# Changing a nanobody at the surface of a ricin domain

A histidine in one of the target's loops lies within the site studied here, with a run of acidic residues to one side and strands bearing both arginines and nonpolar surface to the other. The target was a RICIN domain-containing protein from an unclassified Streptomyces, possibly a single domain of it, and the binder was a 122-residue nanobody. All structures and outcomes were computed, and none was tested by experiment.

Target sequence: MGTKRCLAVPNDSTANGTQLFQWTCSNGTEQLWRLENVAGGNGDRYIVRNSNSQKCLAMPGASVEDGVQAIQWACSGDDEQVWIHDSIGRVRNLHSGKCLVVPSGSTTIGTRVIQWPCTTGDEQKWTW

Starting nanobody: QVQLVESGGGSAQPGGSLRLSCAVSGSISNVSAMGWFRQAPGKQRELVARIYPRIGEINYADSVKGRFTISRDNGWNTVYLQSNSLKPEDSAVYYCNVKAYNRLGHRIQDYWGQGTQVTVSS

Modelled complex:
């Protein structure tokens, strides 16, 4: 039960701090993410690595604020790059406690992917 | 700079209780986790209890589960460990730990206190 849109790094960027968007799904490696288990949970904690850049899904500056856009950043294993993938498909930041979302359930290409208080809405549900 | 100062350690009889406190001062922002570790002579430092406050998760070592309770204040300035039903094997130096964002290093870092001794007579 996901959208037909994908989490993407624009323009094949490999730079730290590149902001992430919702995009039309392709087989491009900038939209391919590998969930790698990390210790410290019930097997539900992951770093999320981009296949193109080899960088990790992160929250900039370890932000805990609503509406902050997700980025890619050199993988550190720090808590703001550790995500909990729960049974209903949400991706929750270990540090901020907030969920990765597409605002208002938008299907528009180029929509920002942000963190937001966790709900049960479909805009917070991701498949891998 | 972040400083962590433990207090409340000391001697106890088996079955007794101690309440450990950790005062956290300095420029603390975006705390990720708070907790307690302990280290007995000749052993590796081990986790005792940890809170991830923003996800509402508390973890205890199996050896202390049901006997120890971790808590914190609302202001993120103090973390506590209520240590009940103490046993001789609980004797160790107890260390406060905070994981928090360090803006200068651009990383979440561990901060440690100097430790407080807990001794439970045998």
């Amino acid at each position: 039960m996901g959208t037909k849109r994908c989490l993407a790094v624009p323009n094949d960027s490999t730079a730290n701090g590149t902001q992430l968007f919702q995009w039309t799904c392709s087989n491009g490696t900038e939209q391919l993410w590998r969930l790698e288990n990390v210790a410290g949970g019930n097997g539900d904690r992951y770093i999320v690595r981009n296949s193109n850049s080899q960088k990790c899904l992160a929250m900039p500056g370890a932000s805990v604020e609503d509406g902050v856009q997700a980025i890619q950043w050199a993988c550190s294993g720090d808590d703001e790059q550790v995500w909990i993938h729960d049974s209903i498909g949400r991706v929750r930041n270990l540090h901020s406690g907030k969920c990765l979302v597409v605002p208002s359930g938008s299907t528009t290409i180029g929509t920002r992917v942000i963190q937001w208080p966790c709900t049960t809405g479909d805009e917070q549900k991701w498949t891998w | 700079q972040v400083q962590l100062v433990e207090s409340g350690g000391g001697s106890a009889q088996p079955g007794g209780s101690l309440r450990l406190s950790c005062a956290v001062s300095g420029s603390i922002s975006n705390v990720s986790a708070m907790g307690w570790f302990r280290q007995a002579p000749g052993k590796q430092r081990e986790l005792v209890a940890r809170i991830y406050p923003r996800i509402g998760e508390i973890n205890y070592a199996d050896s202390v589960k049901g006997r120890f309770t971790i808590s914190r204040d609302n202001g993120w300035n103090t973390v506590y460990l209520q240590s009940n039903s103490l046993k001789p094997e609980d004797s160790a130096v107890y260390y406060c730990n905070v994981k928090a964002y360090n803006r200068l290093g651009h990383r979440i870092q561990d901060y440690w206190g100097q430790g407080t001794q807990v001794t439970v007579s045998s």

Numbering runs sequentially along each chain, without an antibody scheme. In each round a script changed the baseline, the best design up to that point. Changed residues always belong to the binder.

## Round 1: Ser32 to Leu

It would seem that changing Ser32 to Leu left predicted affinity far lower. In CDR1, the serine had hydrogen-bonded to the target's Asp79 and His95 while sitting against both. Leucine is larger and has no hydroxyl to offer, and the variant could not be placed reliably on the target.

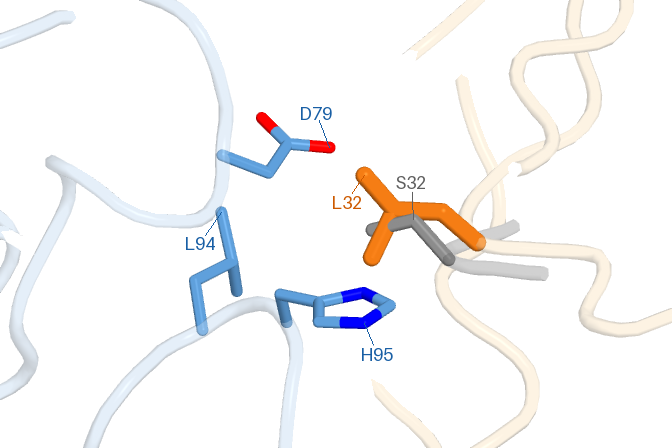
Ser32 to Leu near Asp79, Leu94 and His95, with the old side chain gray, the new one orange and target residues blue. Only one of the repeated predictions is pictured each time, with dashes for its possible hydrogen bonds; only those that persist from model to model count as bonds in the text.

## Round 2: Arg54 to Thr

With Arg54 changed to Thr, modelled binding was weaker than for the baseline. The CDR2 arginine had lain against the target's Val64 and Ser96, its backbone bonding to Arg92. Threonine gave up Val64 and Arg92, but hydrogen-bonded to the backbone of Leu94, His95 and Gly97 and touched His95 and Ser96. These new contacts leave the decline without an obvious explanation.

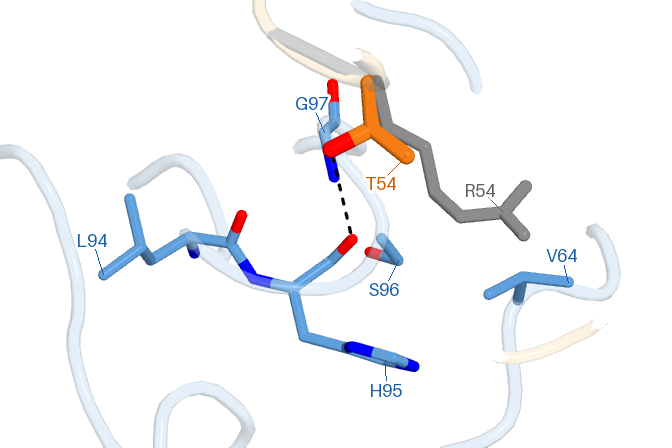
Arg54 to Thr, with target Val64 and Leu94 to Gly97.

## Round 3: Tyr101 to Asp

Changing Tyr101 to Asp was predicted to weaken binding. The CDR3 tyrosine had covered the target's Gly61 and Ala62, which aspartate only grazed, and binder Ile108 also stopped resting against target Asp78. A short, charged side chain was probably a poor cover for this uncharged stretch of loop.

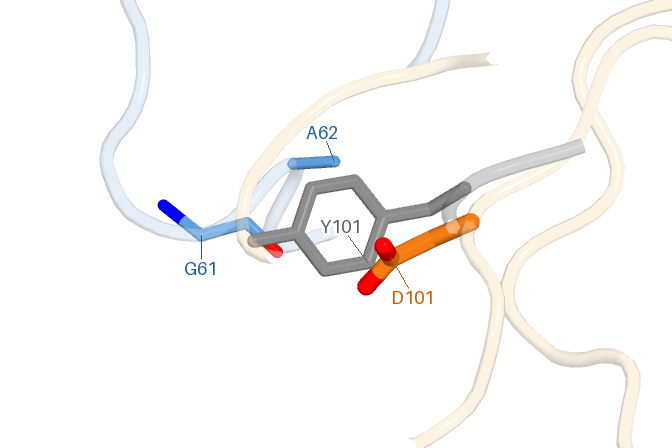
Tyr101 to Asp, beside target Gly61 and Ala62.

## Round 4: Arg54 to Val and Tyr101 to Pro

With Arg54 changed to Val and Tyr101 to Pro, the design likely ranked far below the baseline as a binder. No dependable complex emerged. Valine has less reach toward the target's Val64 and Ser96, and proline could have bent CDR3 away from Gly61 and Ala62, but the effects could not be separated.

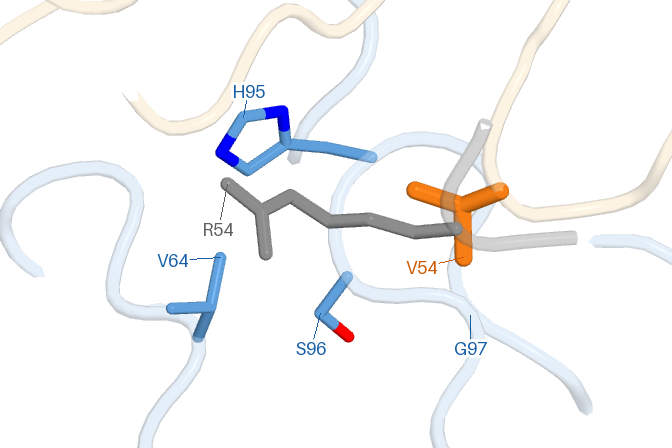
Arg54 to Val, with target Val64, His95, Ser96 and Gly97.

## Round 5: Ser32 to Lys

Introduced into the baseline, Ser32 to Lys greatly loosened predicted binding. Lysine might in principle pair with the target's Asp79, yet the binding mode became uncertain. Complementary charge apparently could not replace the serine's close fit to Asp79 and His95.

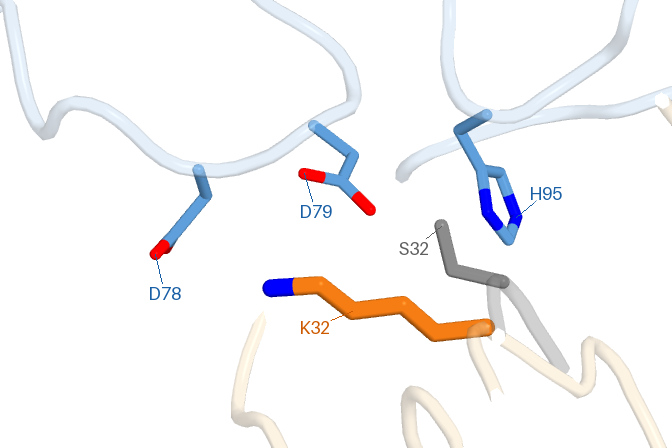
Ser32 to Lys, near target Asp78, Asp79 and His95.

## Round 6: Ser32 to Tyr

The computed affinity of the Ser32 to Tyr variant came out far behind the baseline's. Tyrosine retains a hydroxyl, but carries it beyond a bulky ring. No convincing placement was found, suggesting too little room beside the target's Asp79 and His95.

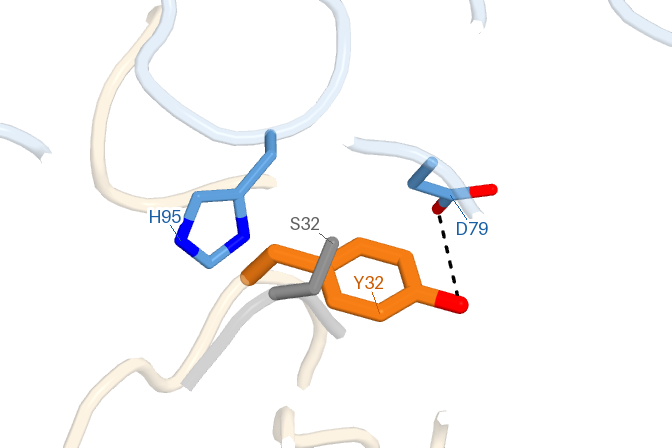
Ser32 to Tyr, beside target Asp79 and His95.

## Round 7: Tyr101 to Phe

Changing Tyr101 to Phe appeared to leave predicted affinity about where it was, and the baseline was kept. Phenylalanine covered the target's Gly61 and Ala62 as tyrosine had. Together with the aspartate result, this suggested that the ring mattered more than the hydroxyl.

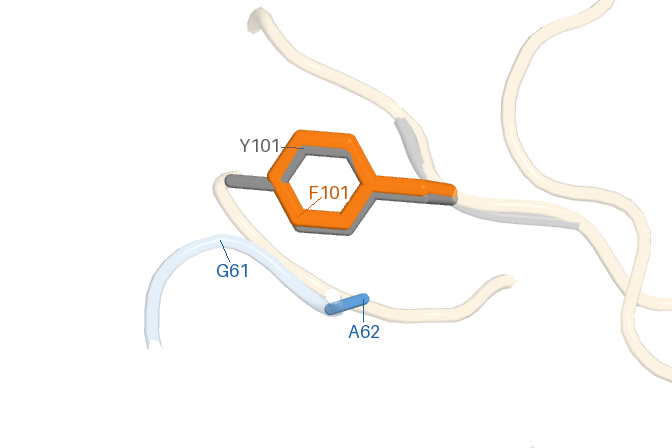
Tyr101 to Phe, beside target Gly61 and Ala62.

## Round 8: Asn30 to Tyr

With Asn30 changed to Tyr, modelled binding was about the same as for the baseline. The CDR1 asparagine had bonded to the backbone of the target's Ala62 and leaned on Val64, whereas tyrosine merely brushed Gly61, Ala62 and His95. The original contacts therefore seemed dispensable here, although the change was not adopted.

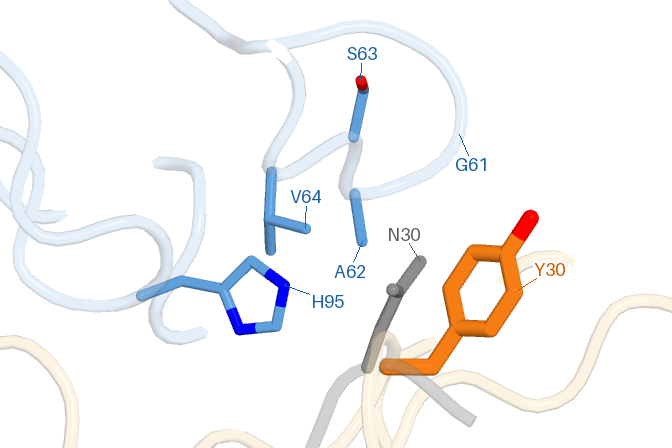
Asn30 to Tyr, with target Gly61 to Val64 and His95.

## Round 9: Ile108 to His

Changing Ile108 to His was predicted to leave binding essentially unchanged. The CDR3 isoleucine had touched the target's Ala62, Asp78, Asp79, Glu80 and His95, its backbone bonding to Asp78. Histidine engaged only Asp78, through packing and a hydrogen bond.

Elsewhere, binder Arg107 lost its salt bridge to Asp78, while binder Asn30 gained a bond to His95 and CDR2 reached the target's Ile84 and Gly97. Such gains and losses may have cancelled, and isoleucine stayed.

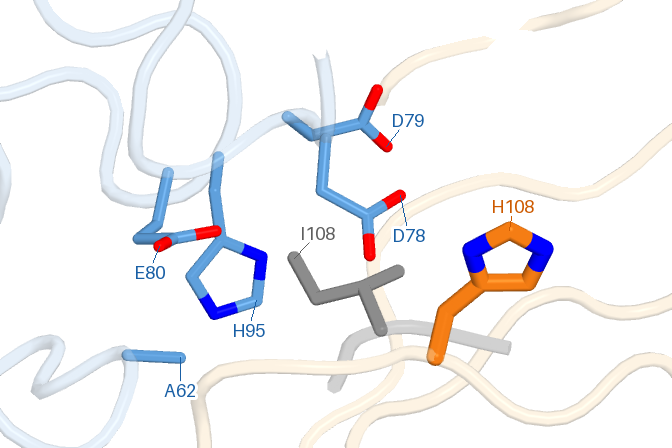
Ile108 to His, with target Ala62, Asp78 to Glu80 and His95.

## Round 10: Ser32 to His

With Ser32 changed to His, the design likely ranked far below the baseline as a binder. Histidine can donate and accept hydrogen bonds, but no reliable complex was obtained. Its ring probably could not fit where serine had met the target's Asp79 and His95.

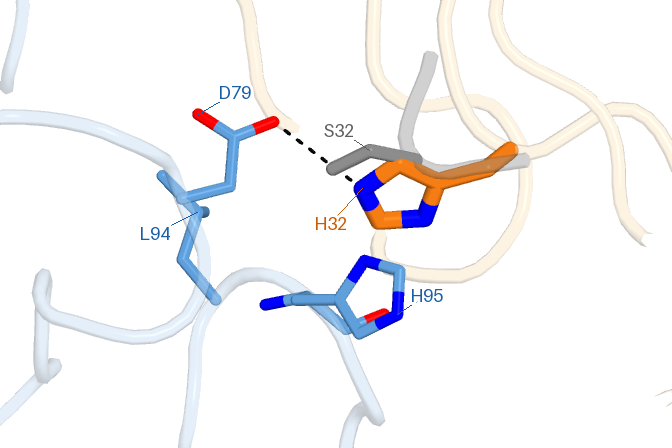
Ser32 to His, near target Asp79, Leu94 and His95.

## Round 11: Ile55 to Trp

Built into the baseline, Ile55 to Trp tightened predicted binding, and this variant became the new baseline. The CDR2 isoleucine had rested on the target's Arg92 and Leu94. Tryptophan kept both, extended to Ile84 and Gly97, and hydrogen-bonded to the Leu94 backbone. A broad ring with its own donor plausibly suited this mixture of aliphatic surface and exposed backbone.

The binder's Asn30, Asn59 and Tyr101 also gained hydrogen bonds, to the target's His95, Arg45 and Asp79 backbone respectively. Contacts with Val64 and Gly61 were lost, as was the salt bridge from binder Arg107 to Asp78.

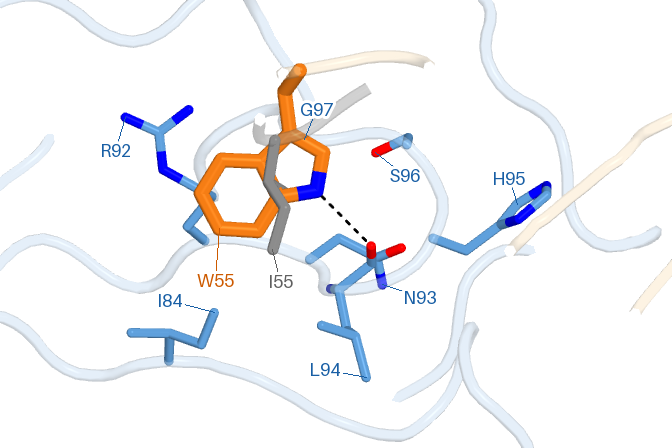
Ile55 to Trp, with target Ile84 and Arg92 to Gly97.

## Round 12: Asn30 to Tyr and Tyr101 to Thr

The computed affinity of the variant combining Asn30 to Tyr with Tyr101 to Thr came out far behind, with no trustworthy binding mode. In this baseline, Asn30 had bonded to the target's Ala62 backbone and His95. Tyr101 had touched Ala62, Glu80 and His95 and bonded to Asp79 and Glu80. Since Tyr30 had been tolerated earlier, loss of the ring at 101 was the likelier cause, though the background differed and neither change was isolated here.

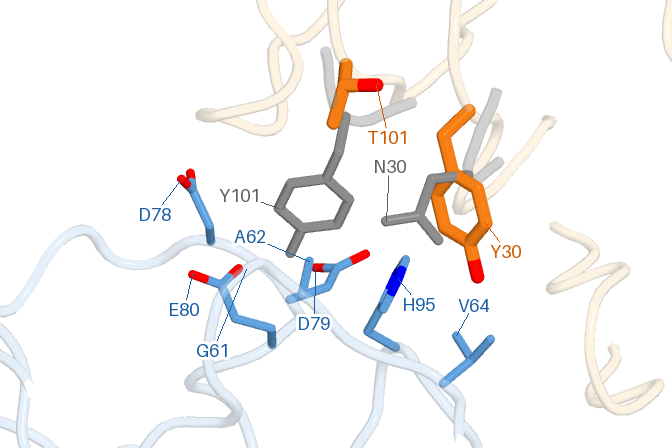
Asn30 to Tyr and Tyr101 to Thr, with target Gly61, Ala62, Val64, Asp78 to Glu80 and His95.

## Round 13: Tyr101 to Asn and Gly105 to Trp

It would seem that changing Tyr101 to Asn and Gly105 to Trp left predicted affinity far lower. The binder's position became unresolved. Asparagine removed the ring that had lain against the target's Ala62, Glu80 and His95, while tryptophan added bulk where a CDR3 glycine had skimmed Gly61 and Ala62. Either could have been responsible.

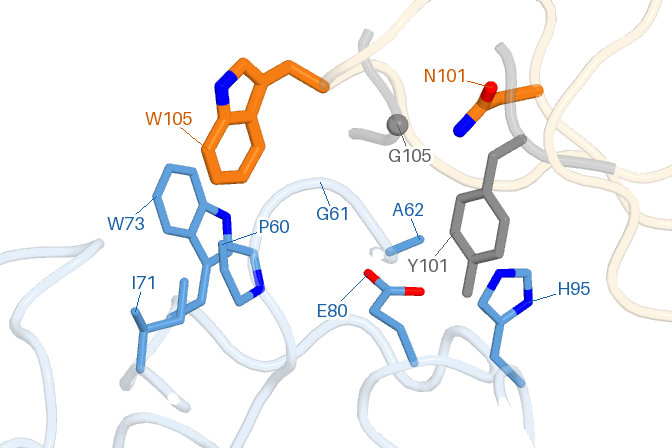
Tyr101 to Asn and Gly105 to Trp, with target Pro60 to Ala62, Ile71, Trp73, Glu80 and His95.

## Round 14: Arg54 to Asn and Gly105 to Leu

With Arg54 changed to Asn and Gly105 to Leu, modelled binding was stronger than for the baseline, and both changes were carried forward. Asparagine kept the arginine's contact with the target's Ser96 and exchanged Val64 for a hydrogen bond to the His95 backbone. Leu105 made no lasting target contact.

Binder Asn30 and Tyr101 now reached target Gly61, and Trp55 reached Ser96, although Tyr101 lost its bonds to Asp79 and Glu80. Neither change could be credited alone. Threonine at 54 had also bonded to backbone, so that bond was an insufficient explanation, and Leu105 may have acted through loop shape.

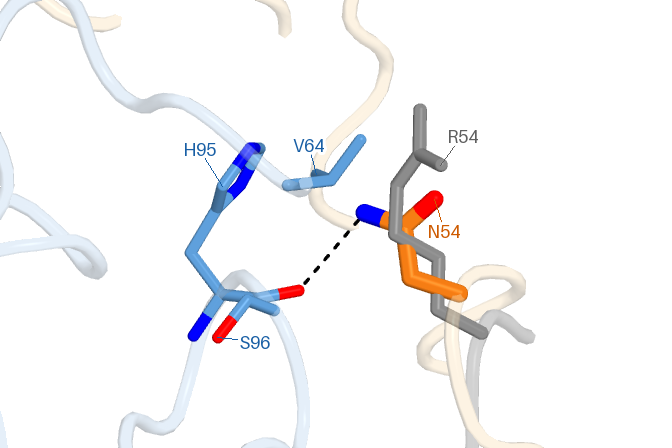
Arg54 to Asn, with target Val64, His95 and Ser96.

## Round 15: Ser32 to His

In the updated baseline, changing Ser32 to His was predicted to weaken binding severely. The serine's bonds to the target's Asp79 and His95 again gave way to an uncertain complex. The intervening changes had apparently made no room for a ring.

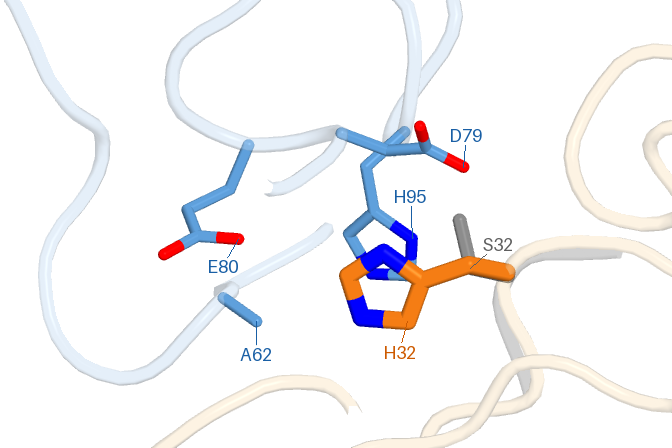
Ser32 to His, with target Ala62, Asp79, Glu80 and His95.

## Round 16: Trp55 to Ile and Arg107 to Gly

With Trp55 changed to Ile and Arg107 to Gly, the design likely ranked far below the baseline as a binder. Isoleucine touched only the target's Arg92 and Leu94, giving up Ile84, Ser96, Gly97 and the backbone bond. Glycine abandoned the arginine's contact with Ser76 and its salt bridge to Asp78, which this baseline had regained.

Binder Asn30 and Tyr52 also lost hydrogen bonds, although Ile108 picked up target Ala62 and His95. The result agreed with the earlier advantage of tryptophan, but did not isolate the cost of losing Arg107.

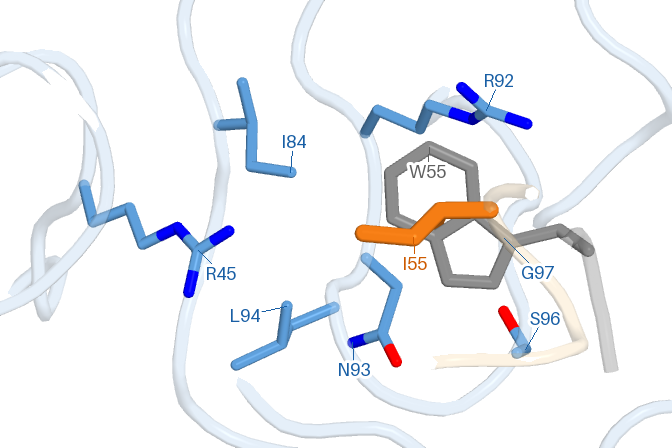
Trp55 to Ile, with target Arg45, Ile84, Arg92 to Leu94, Ser96 and Gly97.

## The resulting design

The best design came from round 14 and carried Arg54 to Asn, Ile55 to Trp and Gly105 to Leu. Its interface was modelled with confidence, and its predicted binding was far better than that of the start.

Final nanobody: QVQLVESGGGSAQPGGSLRLSCAVSGSISNVSAMGWFRQAPGKQRELVARIYPNWGEINYADSVKGRFTISRDNGWNTVYLQSNSLKPEDSAVYYCNVKAYNRLLHRIQDYWGQGTQVTVSS

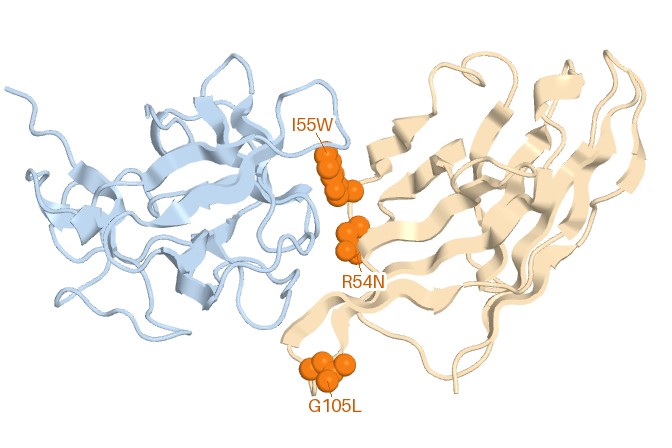
The final complex, with the target pale blue, the binder pale orange and side chains differing from the start as orange spheres.

## What the target wants from a binder

The predictions favored a small hydrogen-bonding residue, serine, at binder position 32, against the target's Asp79 and His95. They favored tryptophan at 55, spanning Ile84, Arg92 and the Leu94 to Gly97 segment, and an aromatic ring at 101 over Gly61 and Ala62. Asn54 and Leu105 were supported only as a pair.

Around these positions, the final model placed binder Lys99 and Arg107 opposite the target's Asp79 and Asp78, with Tyr52 and Asn59 bonding to Arg45 and His106 against Trp73. None of these was tested alone. Positions 30 and 108 each tolerated a substitution in the starting design.

The predictions argued most strongly against enlarging Ser32, whatever the chemistry tried. They also disfavored threonine at 54 in the starting design, and every variant that lacked an aromatic ring at 101.